Biochemist: The target is competence protein ComK from Priestia, possibly just one domain of it: MTNDEKYQIGLTTKALIPVNDPVHRTKVLDEAGEYMLSKTCKQLLEEACIRELSTFKGSIAAVRKMFPYKQLTPLVINRSQAIIAFPTSSPNDYGCAWIFASHVHTSHTLATVDPTSMLIHFKDGTFIPVKLSYYSLEKSWPERLLFVITV

The starting binder is a 90-residue minibinder: NKPKKKLILDLIAIYAIYGQPGMKKKARKLLKKALKVYEKEAKAAGEKSLSSSSISSTKKKLEKLFEELAKKGVTSGKEAEKAIRKVLSQ

A model of the two together, with the target as the first chain:
Amino acid sequence: MTNDEKYQIGLTTKALIPVNDPVHRTKVLDEAGEYMLSKTCKQLLEEACIRELSTFKGSIAAVRKMFPYKQLTPLVINRSQAIIAFPTSSPNDYGCAWIFASHVHTSHTLATVDPTSMLIHFKDGTFIPVKLSYYSLEKSWPERLLFVITV
Amino acid sequence: NKPKKKLILDLIAIYAIYGQPGMKKKARKLLKKALKVYEKEAKAAGEKSLSSSSISSTKKKLEKLFEELAKKGVTSGKEAEKAIRKVLSQ
């Protein structure tokens, strides 16, 4: 695990996971490894949007106008490179993680074993557990993620 | 064997939870529940299922496996699955 505050979201970013730590606010999962950063997930995402000459809010608004997402809208940072992040809950939730769709191989819900837990398997063979809100499960979040990957 | 395939995916997810800080107790509870759900689903499908004593034994074996995998730092889904399948085949 490295602590590289110069990290920038890009093609190799797999996930942003919020952490509750006095020093670090985000654990980044990248093909190159894990990074612990003092910036929040939202700060990292906003910086990535600005590098693409847009904003977090503007990108969300554009997606909502073009696609049937109203809640838990994916953030399209760079459409041509498929840098697209899906939230696991409301972006204002302290526990909201962000999963980069192009890196996901499959997902699996624990259903009756634990209805709020899901396993994300990445294409590089690694995996993480994520906690989904009840609303995310009701909207079939895993199917929406797979749909974006295959379109 | 659909119930067994689902169980293996559940166990990989529970192993991932086990590796989270402070989550070992929750993961152990989920492990017991996953085995009981598997028992019911396999029985309903007309397949061989675990007995109550086999659930307790299998749970202990899987807890030991999760601790071993976590100490080795296993993050590969294929490696975790292979190890889990070996325990389930005993």
């Amino acid at each position: 695990m490295t602590n590289d505050e110069k990290y920038q979201i890009g093609l190799t970013t797999k996930a942003l996971i919020p952490v509750n730590d006095p020093v670090h606010r985000t654990k980044v999962l990248d093909e190159a490894g894990e990074y612990m950063l003092s910036k929040t997930c939202k700060q990292l995402l906003e910086e990535a949007c600005i590098r693409e000459l847009s904003t977090f809010k503007g990108s969300i608004a554009a997606v909502r106008k073009m696609f049937p997402y109203k809640q838990l809208t994916p953030l399209v940072i760079n459409r041509s490179q498929a840098i697209i992040a899906f939230p696991t809950s409301s972006p204002n939730d302290y526990g909201c993680a962000w999963i980069f769709a192009s890196h996901v191989h499959t997902s699996h819900t624990l259903a009756t074993v634990d209805p709020t837990s899901m396993l994300i398997h990445f294409k590089d063979g690694t995996f993480i557990p994520v906690k989904l809100s009840y609303y995310s499960l009701e909207k079939s979040w895993p199917e929406r993620l797979l749909f974006v990957i295959t379109v | 064997n659909k119930p067994k395939k689902k169980l293996i995916l559940d166990l990989i997810a529970i192993y991932a939870i086990y590796g989270q800080p402070g989550m070992k107790k929750k993961a152990r509870k989920l492990l017991k529940k996953a085995l009981k759900v598997y028992e019911k689903e396999a029985k309903a499908a007309g397949e061989k299922s675990l007995s109550s004593s086999s659930i307790s034994s299998t749970k202990k074996k899987l807890e030991k496996l999760f601790e071993e995998l976590a100490k080795k730092g296993v993050t590969s889904g294929k490696e975790a699955e292979k190890a889990i399948r070996k325990v389930l085949s005993q």

Where do they meet?

Structural biologist: Binder helix 1 lies across target strands carrying H108, L119 and F127, and reaches L110 and P129. Helix 2 covers the target loop around V113 and D114, while helix 4 meets target G125. Every structure and outcome here is computed, with no experimental check. Each round modifies the best design so far, the parent.

Biochemist: Binder A13, in helix 1, rests on target L110 and L119. Could A13K give a tighter hold?

Structural biologist: No, the predicted hold is far looser, and the model cannot place the binder reliably. Lysine probably forces a long, charged chain into a tight hydrophobic spot.

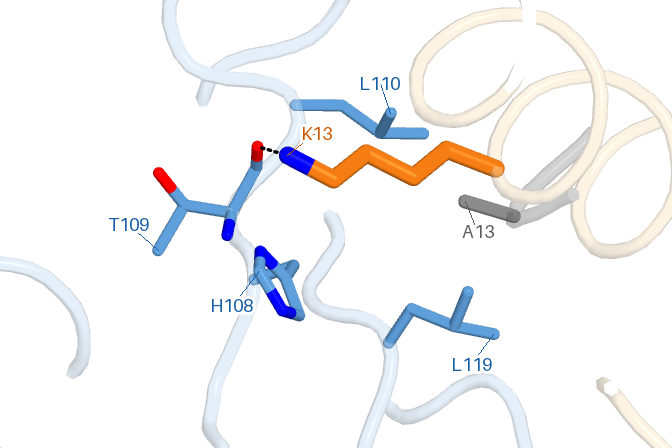
A13K beside target H108, L110 and L119, with the old side chain gray, the new one orange and target residues blue. Dashes in these pictures mark polar contacts in a single prediction; some don't hold up in repeat predictions, and the text doesn't count them.

Biochemist: Binder L9 contacts target H108, L30 in helix 2 meets target V113 and D114, and loop residue T75 grazes target residues 125 to 127. Which way does L9Q/L30R/T75I shift affinity?

Structural biologist: Sharply downward, in the prediction, with no dependable pose. Making both leucines polar may spoil their packing, but the substitutions cannot be judged separately.

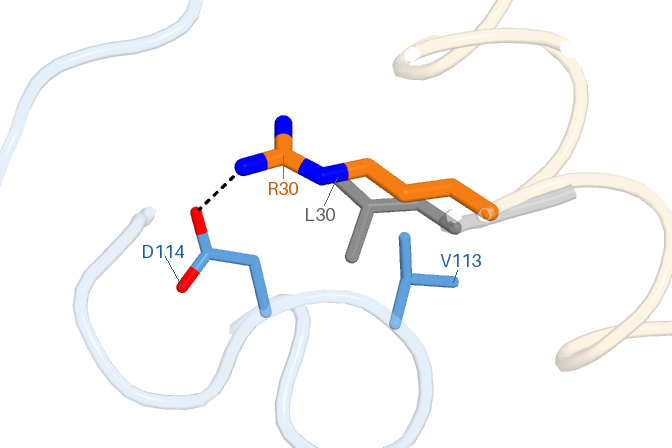
L30R beside target V113 and D114.

Biochemist: Binder loop residue S76 brushes target G125 and F127. Where does binding move with S76N?

Structural biologist: Upward, as modelled, so this becomes the parent. Asparagine also brushes target D124, though such light contact hardly explains the gain.

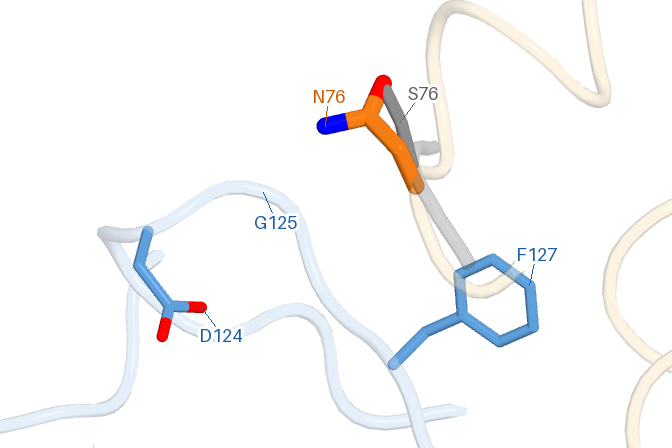
S76N beside target D124, G125 and F127.

Biochemist: Binder I12, in helix 1, leans on target L119. Does I12Y bind more strongly than the parent?

Structural biologist: No, predicted binding weakens greatly, and the placement becomes uncertain. Tyrosine is probably too large for the space against the strand.

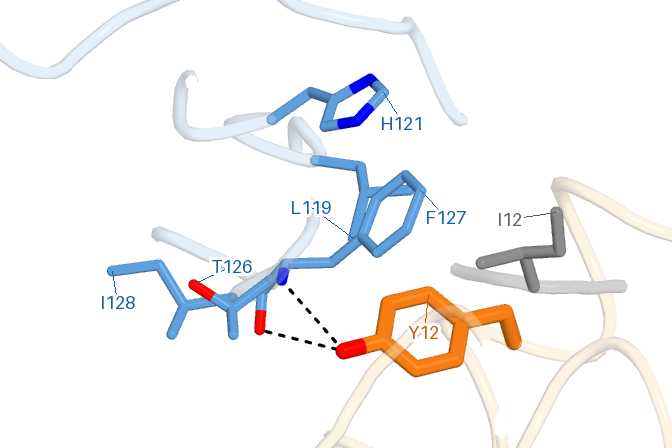
I12Y beside target L119, H121 and F127.

Biochemist: Binder K2 in helix 1 and S54 in helix 3 make no lasting target contact, and T75 only grazes the site. Is K2P/S54E/T75K deleterious?

Structural biologist: No, it is predicted to be advantageous, and all three carry forward. K75 forms a salt bridge with target E34, while P2 and E54 stay out of contact. The charge pair is a plausible cause, but it is not tested alone.

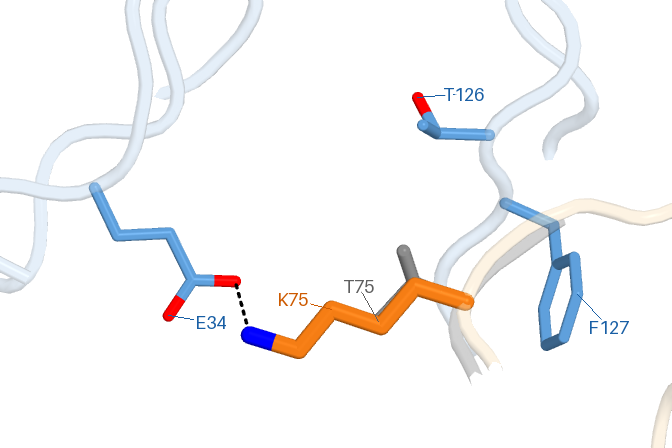
T75K beside target E34, T126 and F127.

Biochemist: Back to binder L30, against target V113 and D114. Does L30G cost us anything?

Structural biologist: Yes, much of the predicted binding is lost, along with any clear pose. Glycine removes the side chain covering the valine and may also loosen helix 2.

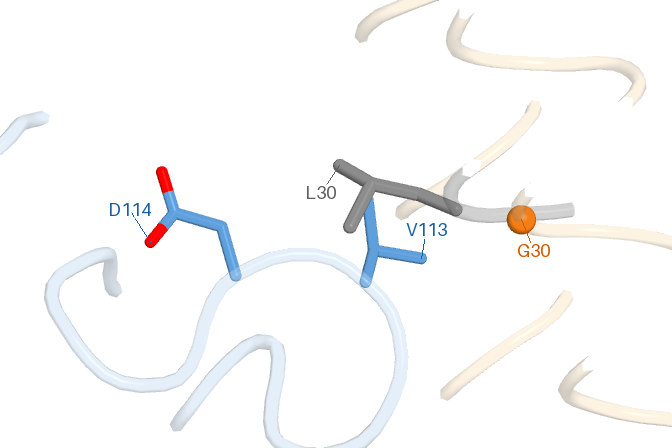
L30G beside target V113 and D114.

Biochemist: Binder D10, in helix 1, hydrogen-bonds to target H108 and touches L110. Could D10N tighten the hold?

Structural biologist: No, the modelled hold is looser. Asparagine keeps the hydrogen bond but loses the L110 contact. A charged carboxylate may simply be the better partner for this histidine.

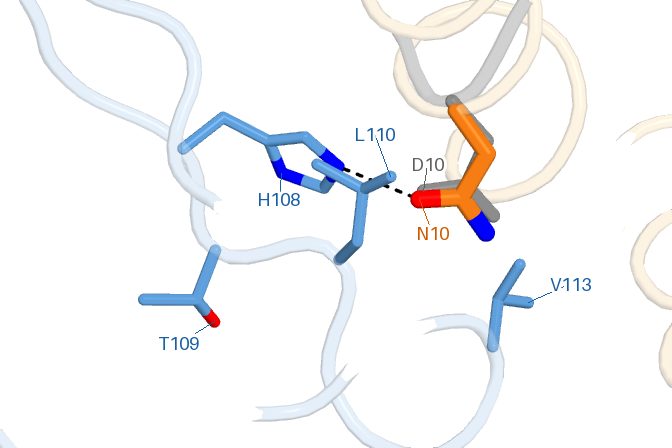
D10N beside target H108 and L110.

Biochemist: Binder A16, in helix 1, sits against target F127 and P129. Predict how A16F shifts affinity.

Structural biologist: It likely drops steeply, and no convincing complex emerges. The helix seems to lie too close to those rings to admit more than a small side chain.

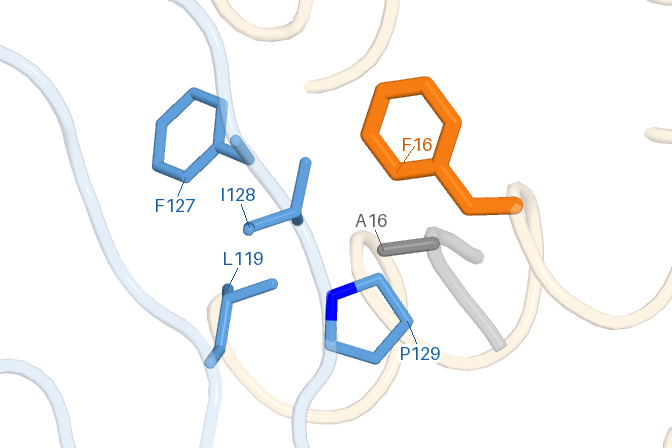
A16F beside target L119, F127 and P129.

Biochemist: Binder A80, in helix 4, just reaches target F127. Which direction does binding take with A80H?

Structural biologist: Far downward, by prediction, with the pose unresolved. Although alanine makes little contact, a bulky polar ring may crowd F127 or the binder's own helices.

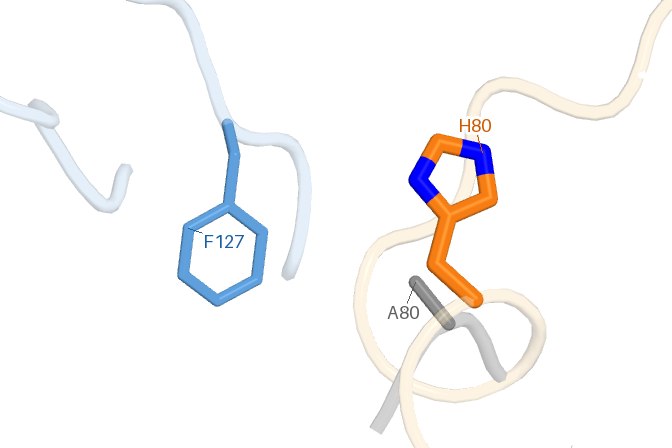
A80H beside target F127.

Biochemist: Binder loop residue Q20 lies on target P129, as does A16, and L30 covers the V113 loop. Does A16Q/Q20N/L30M strengthen binding?

Structural biologist: No, computed binding is much weaker, without a trustworthy pose. Crowding at position 16 would fit the A16F result, though either other substitution could contribute.

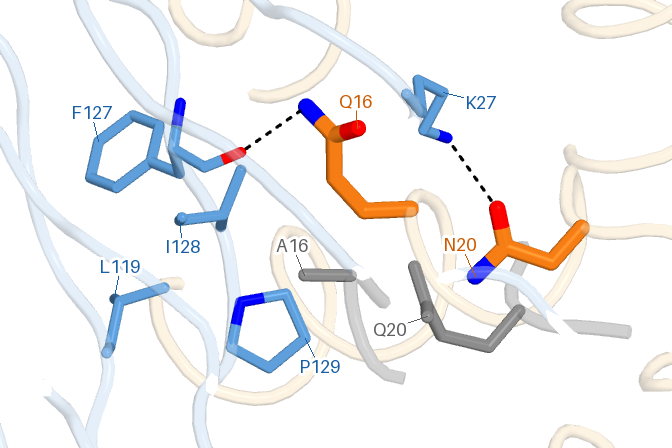
A16Q and Q20N beside target F127 and P129.

Biochemist: In binder helix 2, K33 and V37 contact target V113, and K33 hydrogen-bonds to the target's T112 backbone. K75 pairs with target E34. Is K33V/V37F/K75F deleterious?

Structural biologist: Yes, severely so in the model, which finds no reliable arrangement. Neither lysine's polar interaction can survive, and position 37 gains bulk, so the blame is hard to assign.

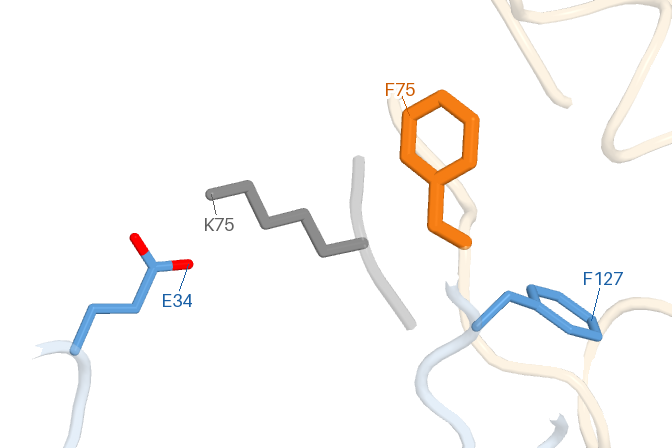
K75F beside target E34 and F127.

Biochemist: Binder Y15, in helix 1, lies against target F127. Is there a cost to Y15W?

Structural biologist: Yes, a large predicted loss, and the docking is uncertain. Being aromatic is evidently not enough, perhaps because the broader indole does not fit.

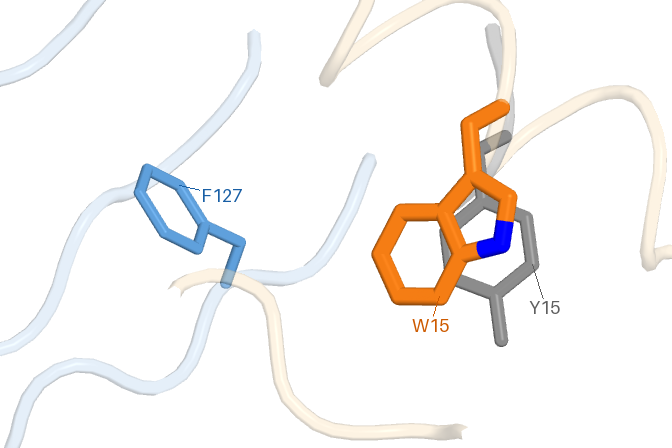
Y15W beside target F127.

Biochemist: Binder D10, K33 and K75 make polar contacts with target H108, T112 and E34, respectively. Could D10E/K33L/K75R give a tighter hold?

Structural biologist: No, a far looser one is expected, with no settled pose. Leucine cannot make the side-chain hydrogen bond. The other two keep their charges but change their reach, which may also matter.

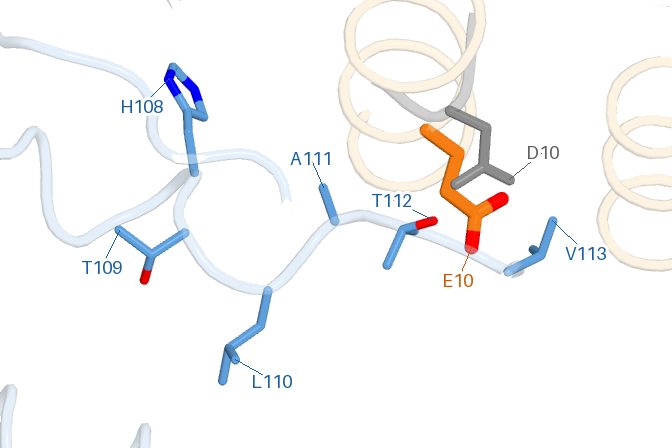
D10E beside target H108, L110 and V113.

Biochemist: Binder I17, in helix 1, touches target P129, A13 meets the two target leucines, and K75 pairs with target E34. How does A13V/I17L/K75T shift affinity?

Structural biologist: Predicted affinity falls heavily, and the binder has no secure placement. Even valine may overfill position 13, but the reshaped residue 17 and lost charge confound that reading.

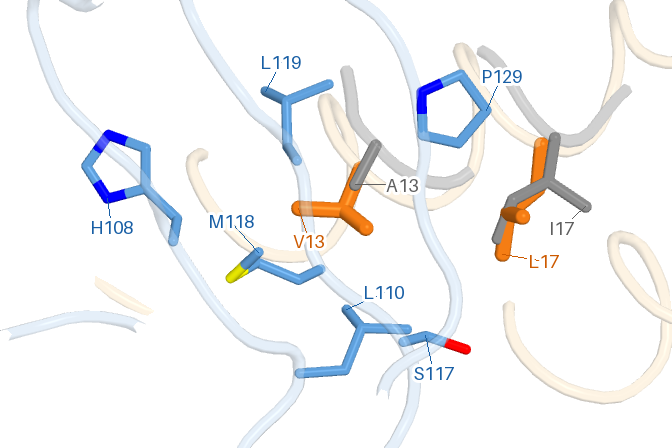
A13V and I17L beside target L110, L119 and P129.

Biochemist: Binder K6, in helix 1, skims target H108, N76 skims target D124, G125 and F127, and K75 has its salt bridge. Where does binding go with K6E/K75R/N76Y?

Structural biologist: Steeply down, as computed, leaving the pose in doubt. The parent's contacts do not reveal which substitution is responsible.

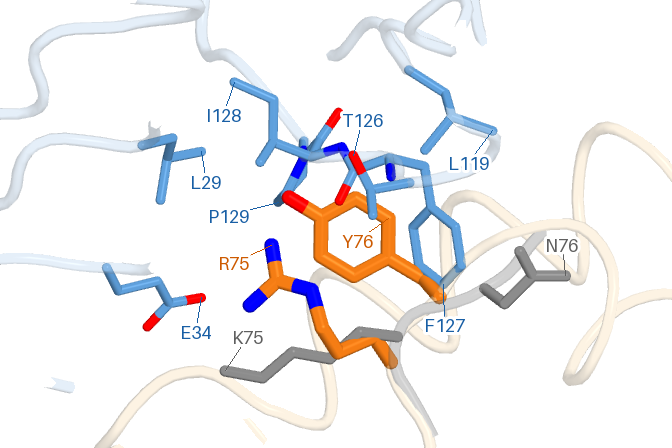
N76Y and K75R, laid onto the parent's pose, beside target E34, T126 and F127.

Biochemist: Take binder I17 alone, on target P129. Does I17E bring stronger binding?

Structural biologist: No, modelled binding is far weaker, and no credible pose appears. A carboxylate is probably a poor partner for the nonpolar proline ring.

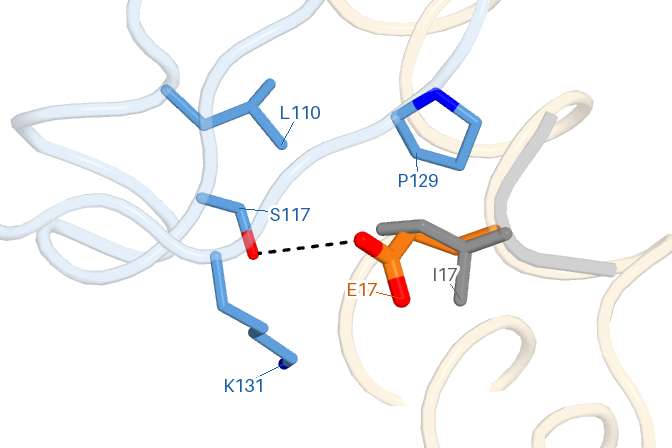
I17E beside target L110, P129 and K131.

Biochemist: Binder G77, in helix 4, makes a backbone-to-backbone hydrogen bond with target G125. Is G77F deleterious?

Structural biologist: No, it gives a large predicted gain and becomes the parent. The hydrogen bond persists, and the new ring nestles against target H121 and F127, apparently filling unused space. Binder D10 loses its contact with target L110, so that contact seems dispensable.

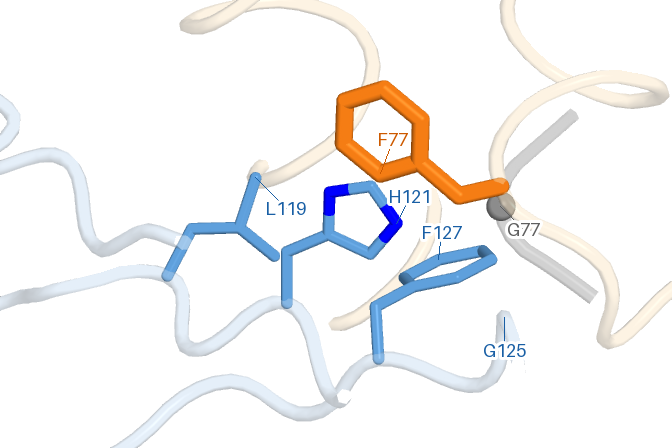
G77F beside target H121, G125 and F127.

Biochemist: Binder A27, in helix 2, has no consistent target contact. K75 now only brushes target E34 and residues 125 to 127, and F77 sits on target H121 and F127. Does A27F/K75T/F77G cost anything?

Structural biologist: Yes, predicted binding suffers greatly, and the pose becomes unreliable. Removing the ring presumably undoes the previous gain, though the other substitutions may add to the damage.

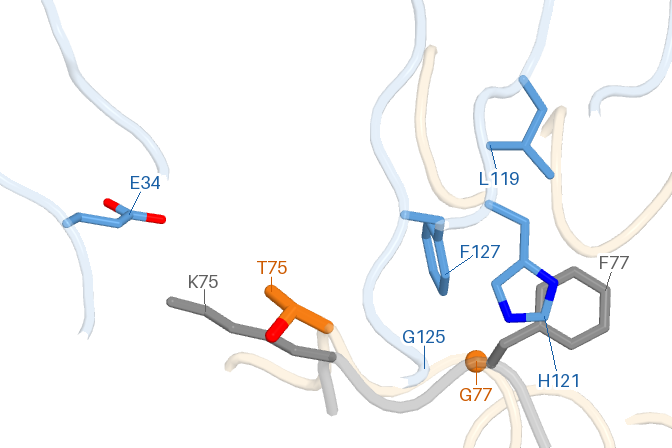
F77G and K75T beside target E34, H121 and F127.

Biochemist: Which design is best overall?

Structural biologist: The one carrying K2P/S54E/T75K/S76N/G77F, predicted to bind far better than the start, with a confidently modelled interface: NPPKKKLILDLIAIYAIYGQPGMKKKARKLLKKALKVYEKEAKAAGEKSLSSSEISSTKKKLEKLFEELAKKGVKNFKEAEKAIRKVLSQ

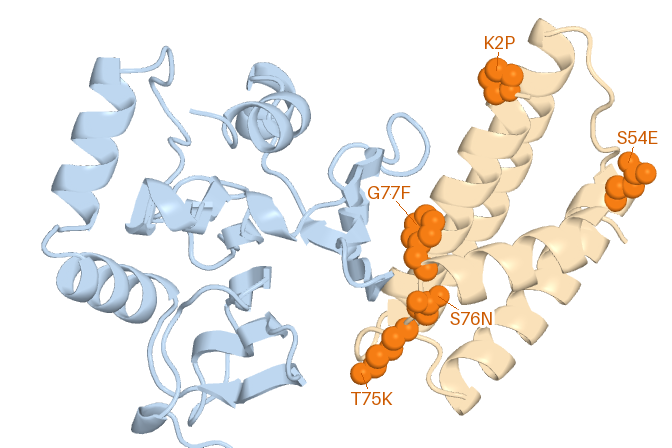
The final complex, with the target pale blue, the binder pale orange and side chains that differ from the start as orange spheres.

Biochemist: So what does this target want from a binder?

Structural biologist: The predictions favor a close nonpolar fit over target L110, L119, F127 and P129. On the binder, that means small alanines at 13, 16 and 80, isoleucines at 12 and 17, and tyrosine at 15. Position 77 has room for phenylalanine against target H121 and F127, while its backbone bonds to target G125.

Binder L30 covers target V113 together with K33, A34 and V37, and binder L9 and D10 engage target H108, where aspartate is preferred to asparagine. Binder K26 pairs with target D114, and K33 bonds to the target's T112 backbone, though neither is tested alone. Asparagine is favored over serine at binder position 76. The case for K75 is less certain, since its salt bridge fades in the final model.

The predictions argue against extra bulk at binder positions 12, 13, 15, 16 and 80, lysine at 13, glutamate at 17, and stripping the side chain from 30.